Nanobody variants against an ACB domain-containing protein

Target, an ACB domain-containing protein from Opisthokonta: MSKADFDQAAADVKNLSKKPSDDELLKLYGLFKQATVGENNTSKPGMLDLKGKAKWEAWNKNKGTSQGDAQQQYINFVRQLQS

Starting nanobody, numbered sequentially along the chain: QVQLVETGGGLVQPGGSLRLSCTASGFTINSFVMRWVRQAPGKGLEWLSGILASLGMITYADSVKGRFTISRDNAKNTLYLQMNSLQPDDTAVYFCAAEPAFSVENLGDEPGPIYWGQGTQVTVSS

The predicted pose of the binder on its target:
């Protein structure tokens, strides 16, 4: 049930009526990576890679969150963006 | 349509200063990664500085850290590069570059398009 709802939320993101802010997009990214891959075990990007650093940090914020909990948080946040 | 127009280049003596401007249209610079890049005669492109203002992020290449300062004015949709202590090897064409920060389409790791201005010449000579 949660996996199917997660897949639907990921599809729904592409149809949001208003463009999310950069902070909201990074939160979506971080939760998506935690939900699909798990904890961030990658090396921090170089200082010149501003987008990569922002994405790395957004994923890293979810340390300690299970993949299942990240799925639910992603679903909940997409629903917030839809309202 | 995205446009970037650089101004403020010119001839300056060693030790001098210049401020470059890059005025953007077709997008808001706050939500783009804005960069200054230069190309010296016969050389490749050298990345100098970048700003992602929506997230308060700024970085500099070591070659210009302490001498150059990137900034922006959101009301004028304009990016600046303050260049101090200029030396002859700072002679180059200076470009403003813009890349979309994030979108629902590129939440993955796909690269986005980079938009470039026409460049402005900076010449440091006695």
């Amino acid at each position: 049930m949660s996996k199917a709802d997660f897949d639907q939320a990921a599809a729904d993101v592409k149809n949001l009526s208003k463009k999310p802010s950069d902070d909201e997009l990074l939160k979506l990214y971080g939760l998506f990576k935690q939900a699909t891959v798990g904890e961030n075990n990658t090396s921090k990007p170089g200082m010149l890679d501003l987008k990569g650093k922002a994405k790395w940090e957004a994923w890293n914020k979810n340390k300690g969150t299970s993949q299942g909990d990240a799925q639910q948080q992603y679903i909940n946040f997409v629903r917030q963006l839809q309202s | 349509q995205v446009q970037l127009v650089e101004t403020g280049g010119g001839l300056v003596q060693p030790g001098g200063s210049l401020r470059l401007s890059c005025t953007a249209s077709g997008f808001t610079i706050n939500s783009f990664v804005m960069r200054w890049v230069r190309q010296a005669p016969g050389k490749g492109l050298e990345w100098l500085s970048g700003i992602l203002a929506s997230l308060g992020m700024i970085t500099y290449a070591d070659s210009v850290k302490g001498r150059f300062t990137i900034s922006r004015d959101n009301a004028k949709n304009t990016l600046y590069l303050q260049m101090n202590s200029l030396q002859p090897d700072d002679t180059a064409v200076y470009f403003c570059a813009a890349e979309p920060a994030f979108s629902v389409e590129n939440l993955g790791d796909e690269p986005g398009p980079i938009y470039w201005g026409q460049g402005t010449q900076v010449t440091v000579s006695s």

All structures and binding effects here are computed rather than measured, and may be mistaken.

1. Upon mutating the nanobody with Ser54Asn and Met57Tyr, both in CDR2, the complex is predicted to form less readily. In the starting design, Ser54 hydrogen-bonds to target Asp22, and Met57 lies against target Leu50, Lys53 and Ala54. The variant cannot be placed reliably on the target, so its contacts are unknown and neither mutation can be singled out. The starting design remains the baseline.

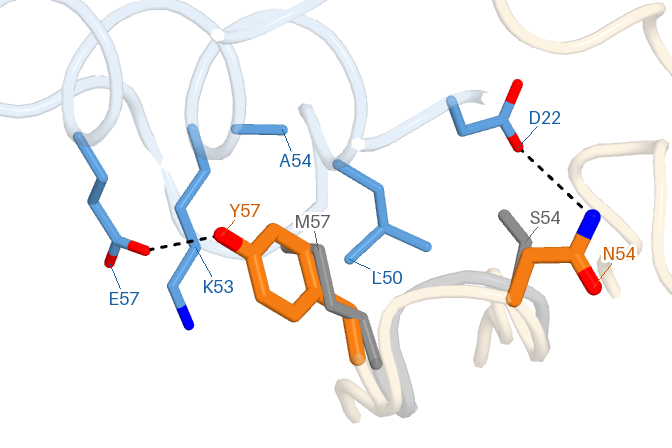
Ser54Asn and Met57Tyr, with old side chains in gray, new ones in orange, and target Asp22, Leu50, Lys53 and Ala54 in blue. Here and below, any dashes link polar atoms that lie close in one sampled model; only those that persist from model to model count as bonds in the text.

2. My guess from the prediction is that Phe102Asp, Leu107Met and Gly108Pro in CDR3 greatly weaken binding. In the baseline, Phe102 spans target Asp22, Leu25, Leu26, Lys51, Ala54 and Lys55, Leu107 meets target Leu25, and the Gly108 backbone hydrogen-bonds to target Lys55. No trustworthy pose emerges. A carboxylate among leucines and near an aspartate is plausibly costly, though proline could also distort the loop. All three are dropped.

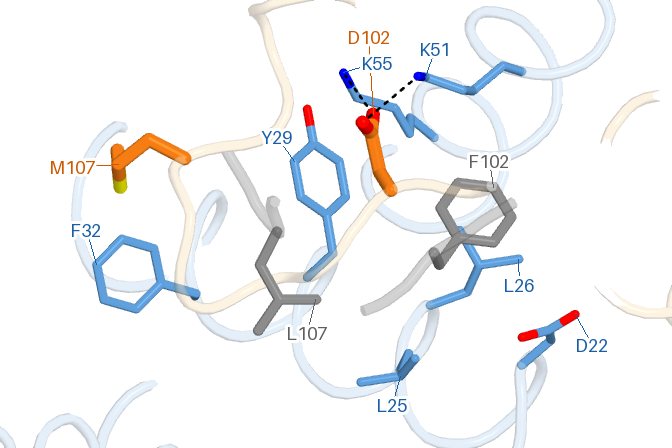
Phe102Asp and Leu107Met, with target residues including Asp22, Leu25, Leu26 and Lys55.

3. For the Thr59Val and Gly112Ser variant, the modelled interface binds better. In CDR2, Val59 gives up threonine's hydrogen bond to the target Met47 backbone but still rests on target Leu48 and Leu50. In CDR3, Gly112 has no lasting contact, whereas Ser112 hydrogen-bonds to target Lys51. This variant alone cannot apportion the gain, and both mutations enter the baseline.

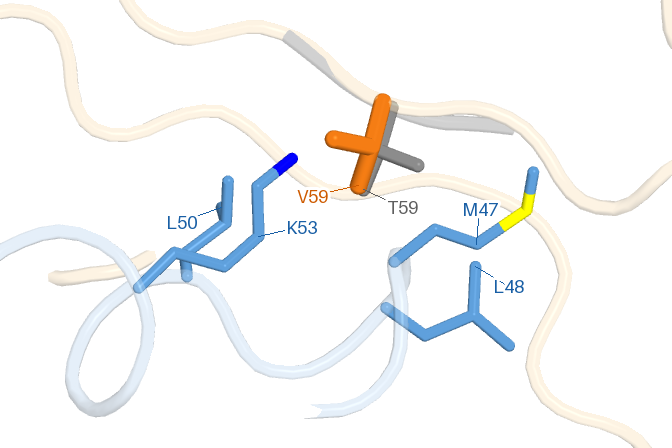
Thr59Val beside target Met47, Leu48, Leu50 and Lys53.

4. With Leu52Met, Leu55Ile and Phe102Ile, predicted binding weakens. In CDR2, Met52 sits more fully against target Leu50, while Ile55 keeps target Leu26 and loses Asp22. Ile102 retains target Leu25, Leu26 and Lys51 but no longer reaches Asp22, Ala54 or Lys55. The backbone hydrogen bond from nanobody Ala101 to target Lys51 also goes. Isoleucine may be too small to replace the ring, although its effect is not isolated. The baseline stands.

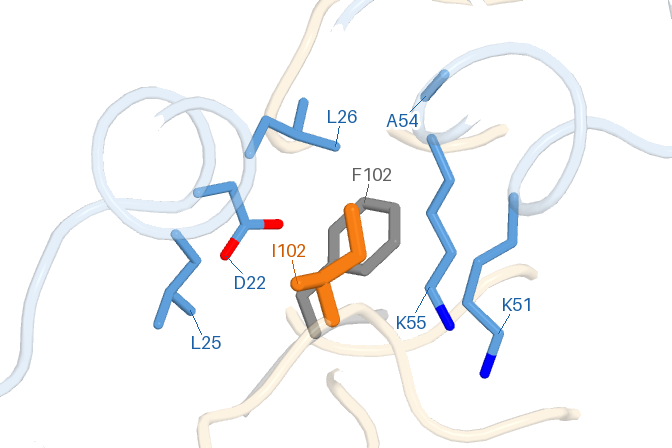
Phe102Ile among target Asp22, Leu25, Leu26, Lys51, Ala54 and Lys55.

5. The prediction for Val59Thr places it about level with the baseline. Threonine restores the packing against target Met47 and the hydrogen bond to its backbone, with no evident benefit. Since this reversion keeps Ser112 and costs little or nothing, the gain in variant 3 probably comes mainly from the serine. Val59 stays.

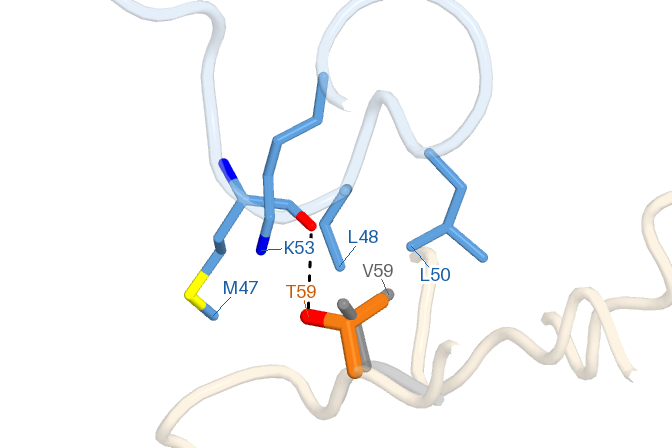
Val59Thr next to target Met47, Leu48, Leu50 and Lys53.

6. Upon introducing Leu55Ile and Val104Glu, the complex is expected to form about as readily. Ile55 keeps leucine's contacts with target Asp22 and Leu26, and Glu104 in CDR3 keeps valine's with target Val13 and Pro20. Nanobody Val33 gains target Leu50, while Phe102 loses target Ala54. Glutamate's methylene groups may supply the packing while its charge stays exposed. Neither mutation is kept.

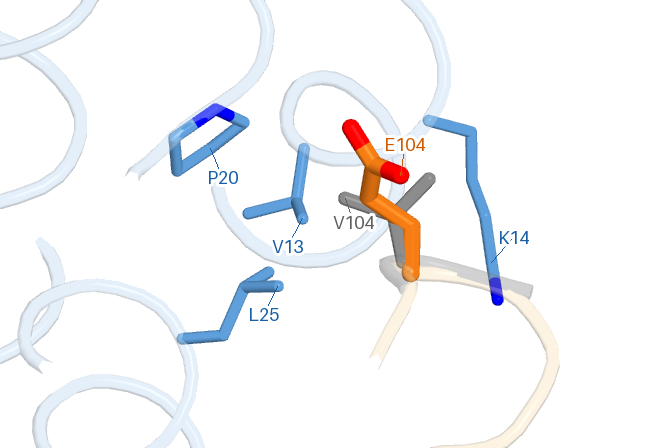
Val104Glu with target Val13, Lys14, Pro20 and Leu25.

7. My reading of the prediction is that Glu99Trp weakens binding. Glu99 in CDR3 lies against target Lys51 and forms a salt bridge with it. Tryptophan cannot supply that charge pairing and needs much more room. Either could explain the loss, but the variant has no dependable pose to check. Glu99 stays.

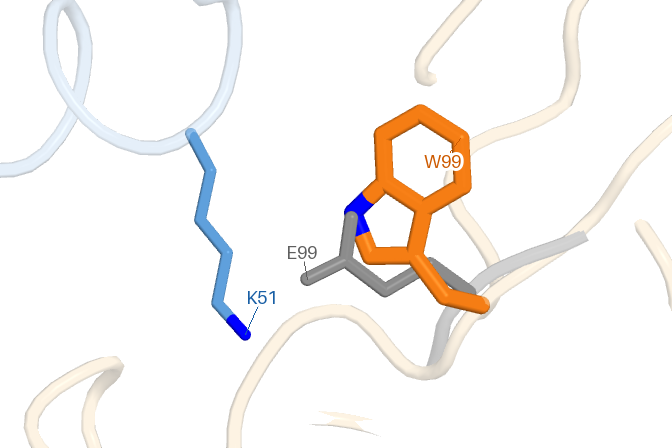
Glu99Trp beside target Lys51.

8. For the Ala101Gly variant, the interface is computed to bind better. The Ala101 backbone hydrogen-bonds to target Lys51, which Gly101 only grazes. Elsewhere, nanobody Arg35 gains a hydrogen bond to the target Leu48 backbone, Val104 picks up target Lys14, and Phe102 loses target Asp22. The local contacts do not explain the gain; glycine's flexibility may let CDR3 settle more comfortably. Gly101 joins the baseline.

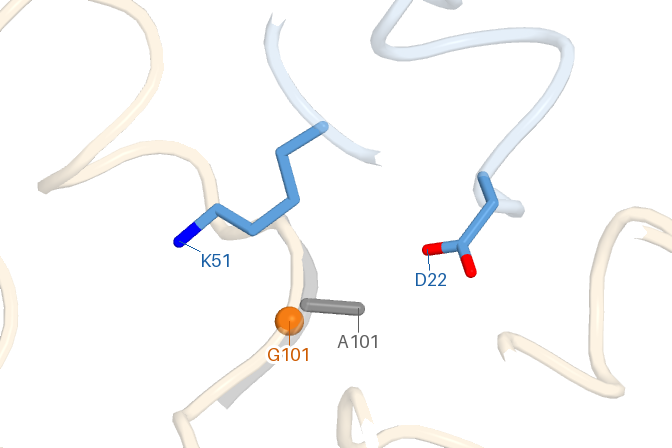
Ala101Gly near target Asp22 and Lys51.

9. With Leu107Ile, predicted binding holds roughly steady. Ile107 keeps the contact with target Leu25, adds target Tyr29, and forms a backbone hydrogen bond to target Lys55. The extra contacts bring no clear advantage, suggesting that either aliphatic side chain suits this spot. The baseline keeps Leu107.

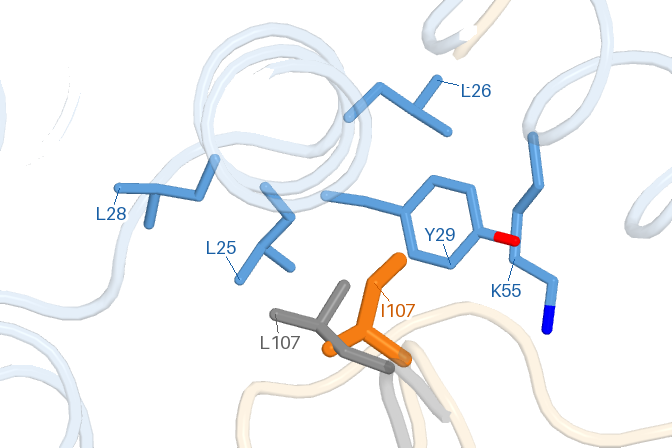
Leu107Ile with target Leu25, Leu26, Leu28, Tyr29 and Lys55.

10. Modelling Val59Thr with Val104Thr places the pair roughly level with the baseline. Where Val59 now touches only target Leu50, Thr59 adds target Met47 and Leu48 and hydrogen-bonds to the Met47 backbone. Thr104 holds target Val13 and Pro20 but loses Lys14. Threonine resembles valine in shape, which may be why the swaps are tolerated. Neither is carried forward.

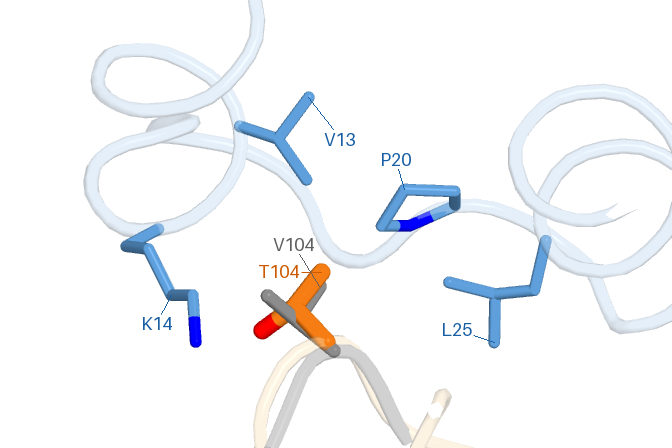
Val104Thr beside target Val13, Lys14, Pro20 and Leu25.

11. Upon Gly50Phe in the nanobody's CDR2, the modelled complex forms about as readily. Glycine hardly reaches target Leu50, whereas the ring lies against both target Leu48 and Leu50. Meanwhile nanobody Arg35 loses its hydrogen bond to the target Leu48 backbone. There seems to be room for bulk here but little reward for it, and the glycine stays.

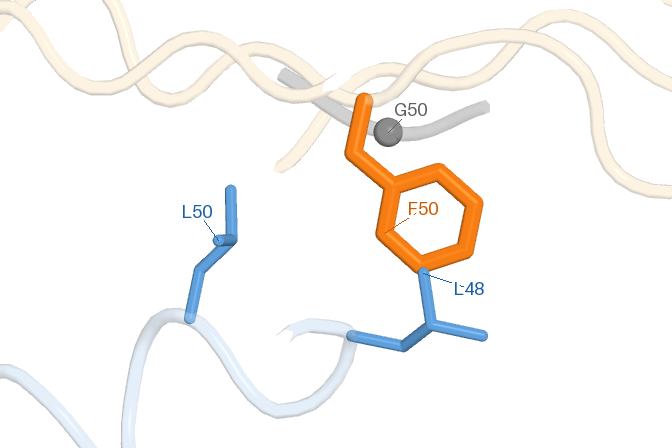
Gly50Phe with target Leu48 and Leu50.

12. My expectation from the model is that Arg35Ile in CDR1 leaves binding essentially unchanged. Arginine's hydrogen bond to the target Leu48 backbone disappears, and the shorter isoleucine makes no persistent contact. Nanobody Met57 gains target Lys53, and the Leu107 backbone gains a hydrogen bond to target Lys55. The arginine's bond appears either minor or easily compensated. The baseline is unchanged.

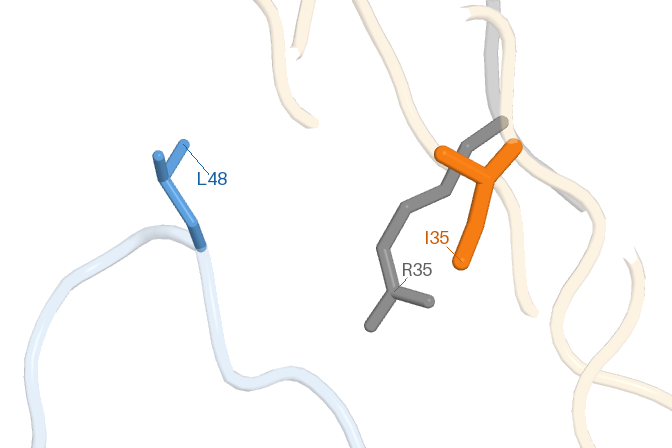
Arg35Ile and target Leu48.

13. For the Gly108Met variant, the predicted interface binds better. Gly108 offers only a backbone hydrogen bond to target Lys55, whereas Met108 lays a side chain against target Tyr29 and Phe32. The neighbouring Leu107 backbone takes over the bond to that lysine, and nanobody Arg35 loses its bond to target Leu48. Flexible, nonpolar methionine fits well against aromatic rings, which probably accounts for the gain. Met108 enters the baseline.

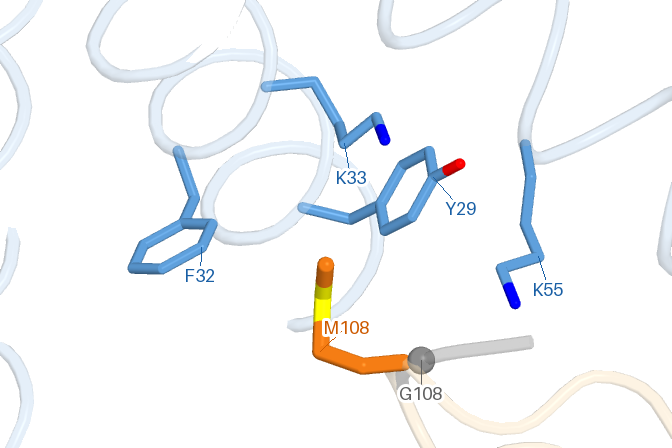
Gly108Met with target Tyr29, Phe32, Lys33 and Lys55.

14. With Val104Ile, computed binding stays about the same. Ile104 retains valine's contacts with target Val13, Lys14 and Pro20 and extends to target Leu25. Valine apparently covers enough of this patch for an extra carbon to matter little, and the mutation is not kept.

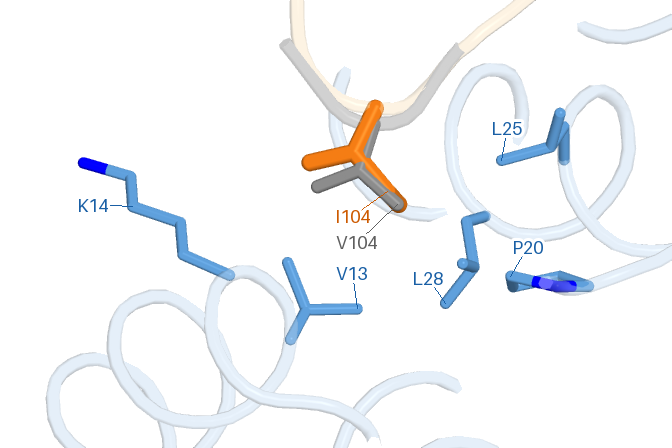
Val104Ile among target Val13, Lys14, Pro20, Leu25 and Leu28.

15. The prediction for Leu52Phe, Leu55His and Met108Phe places the variant below the baseline. Phe52 meets target Leu50 and Lys51, where leucine only brushes the former, and nanobody Arg35 regains its bond to target Leu48. However, His55 keeps target Asp22 but loses Leu26, and Phe108 has no stable contact, leaving target Tyr29 and Phe32 behind. These two losses of nonpolar packing are plausible causes, but they cannot be separated. All three mutations are dropped.

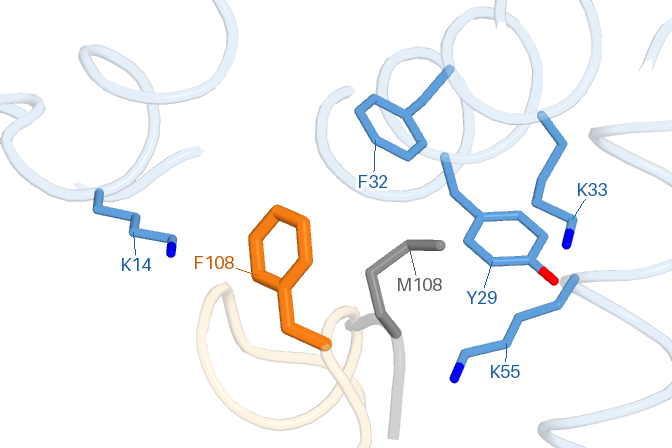
Met108Phe with target Lys14, Tyr29, Phe32, Lys33 and Lys55.

16. Upon combining Asn30Asp and Val104Ile, the complex is predicted to form about as readily. Position 30 in CDR1 has no regular contact with either side chain, so the new charge probably has little to act on. Ile104 keeps target Lys14 and Pro20 and trades Val13 for Leu25. The baseline stands.

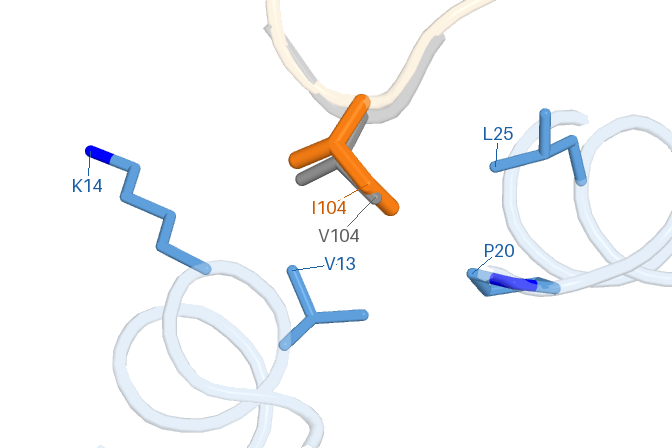
Val104Ile next to target Val13, Lys14, Pro20 and Leu25.

17. My guess, going by the model, is that Met57Asp and Gly101Glu sharply weaken binding. Met57 rests on target Leu50 and Lys53, and the short, charged Asp57 holds neither. Unlike Gly101, which skims target Lys51, Glu101 forms a salt bridge with target Lys19 but sits near the like charge of target Asp22. Nanobody Val59 also loses target Leu48. New contacts from nanobody Met108, Asp109 and Glu110 to target Lys33, Lys55 and Tyr29, respectively, do not compensate. Lost packing and repulsion may both contribute, and neither mutation is kept.

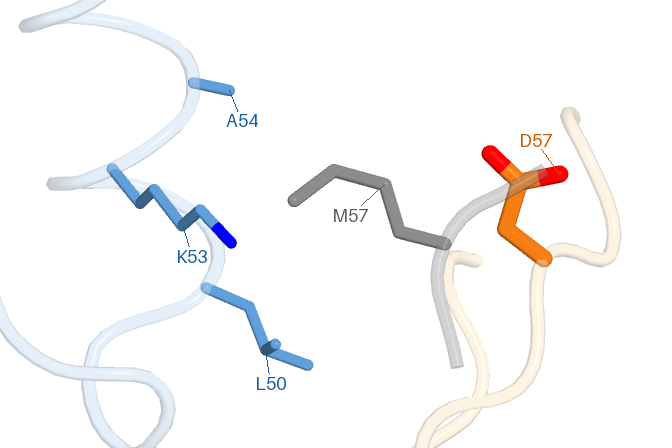
Met57Asp with target Leu50, Lys53 and Ala54.

18. For the Val59Thr, Gly101Ala and Val104Thr variant, the modelled interface binds worse. Thr59 regains the hydrogen bond to the target Met47 backbone, Ala101 regains its backbone bond to target Lys51, and nanobody Met57 adds target Ala54, while Thr104 loses target Lys14. The two threonines together are neutral on an earlier baseline in variant 10, so alanine is the likeliest cause, in agreement with variant 8. The baseline is retained.

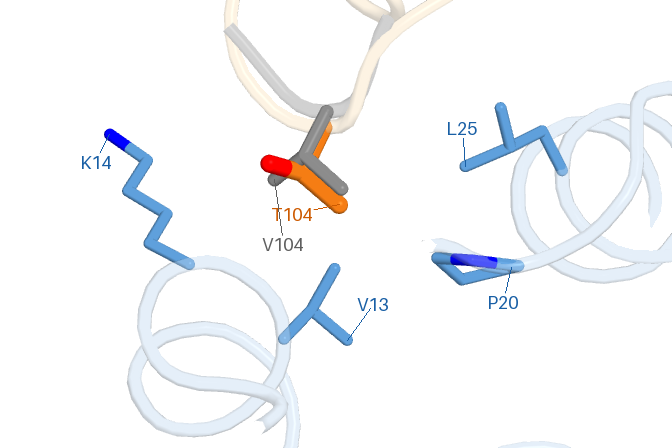
Val104Thr near target Val13, Lys14, Pro20 and Leu25.

19. With Pro100Arg, Leu107Ile and Glu110Gly in CDR3, predicted binding improves. Arg100 keeps proline's backbone hydrogen bond to target Lys51. Ile107 retains target Tyr29 and the backbone bond to target Lys55 but gives up target Leu25, which nanobody Val104 picks up. Position 110 has no sustained contact before or after. Nanobody Leu55 adds target Asp23, and the Asp109 backbone bonds to target Lys55. Removing a proline and adding a glycine may let the loop reseat, although no single mutation can be credited. All three are kept.

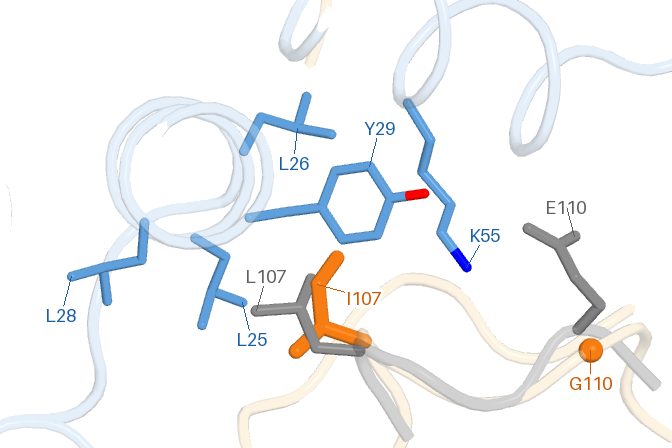
Leu107Ile and Glu110Gly, with target Leu25, Leu26, Leu28, Tyr29 and Lys55.

Variant 19 is the best design overall, carrying Thr59Val, Pro100Arg, Ala101Gly, Leu107Ile, Gly108Met, Glu110Gly and Gly112Ser. It is predicted to bind far better than the starting nanobody, and its interface is modelled with confidence.

Final sequence: QVQLVETGGGLVQPGGSLRLSCTASGFTINSFVMRWVRQAPGKGLEWLSGILASLGMIVYADSVKGRFTISRDNAKNTLYLQMNSLQPDDTAVYFCAAERGFSVENIMDGPSPIYWGQGTQVTVSS

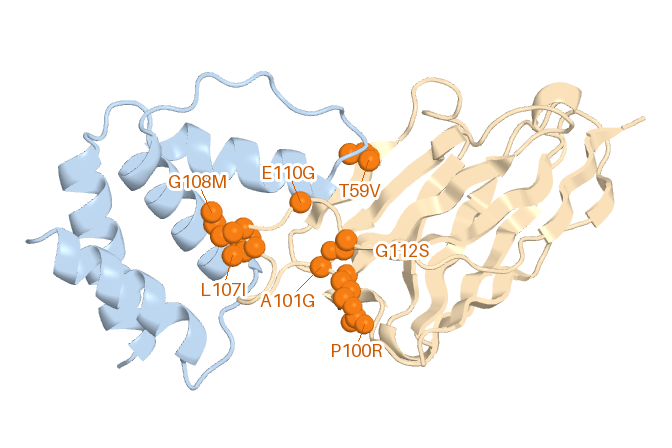
The final complex, with the target in pale blue, the nanobody in pale orange, and side chains that differ from the start as orange spheres.

The predictions favor a binder that surrounds target Lys51 with polar partners: a salt bridge from Glu99 and hydrogen bonds from Ser112 and the backbone at position 100. The backbone at binder positions 107 and 109 serves target Lys55. Nonpolar packing carries much of the rest. In CDR3, Phe102 bridges the helices bearing target Leu26 and Ala54, leucine or isoleucine at 107 meets target Tyr29, and Met108 covers target Tyr29 and Phe32. Glycine is preferred to alanine at 101. In CDR2, Ser54 hydrogen-bonds to target Asp22, Leu55 covers target Leu26, and Met57 and either valine or threonine at 59 lie against target Leu50. Binder position 104 is permissive, accepting valine, isoleucine, threonine or glutamate.

The predictions argue against replacing Glu99 with tryptophan. Less certainly, because these mutations come in combinations, they disfavor acidic side chains at binder positions 57, 101 and 102, a smaller side chain at 102, and aromatic rings at 55, 57 or 108. An added hydrogen bond or contact does not by itself promise better predicted binding.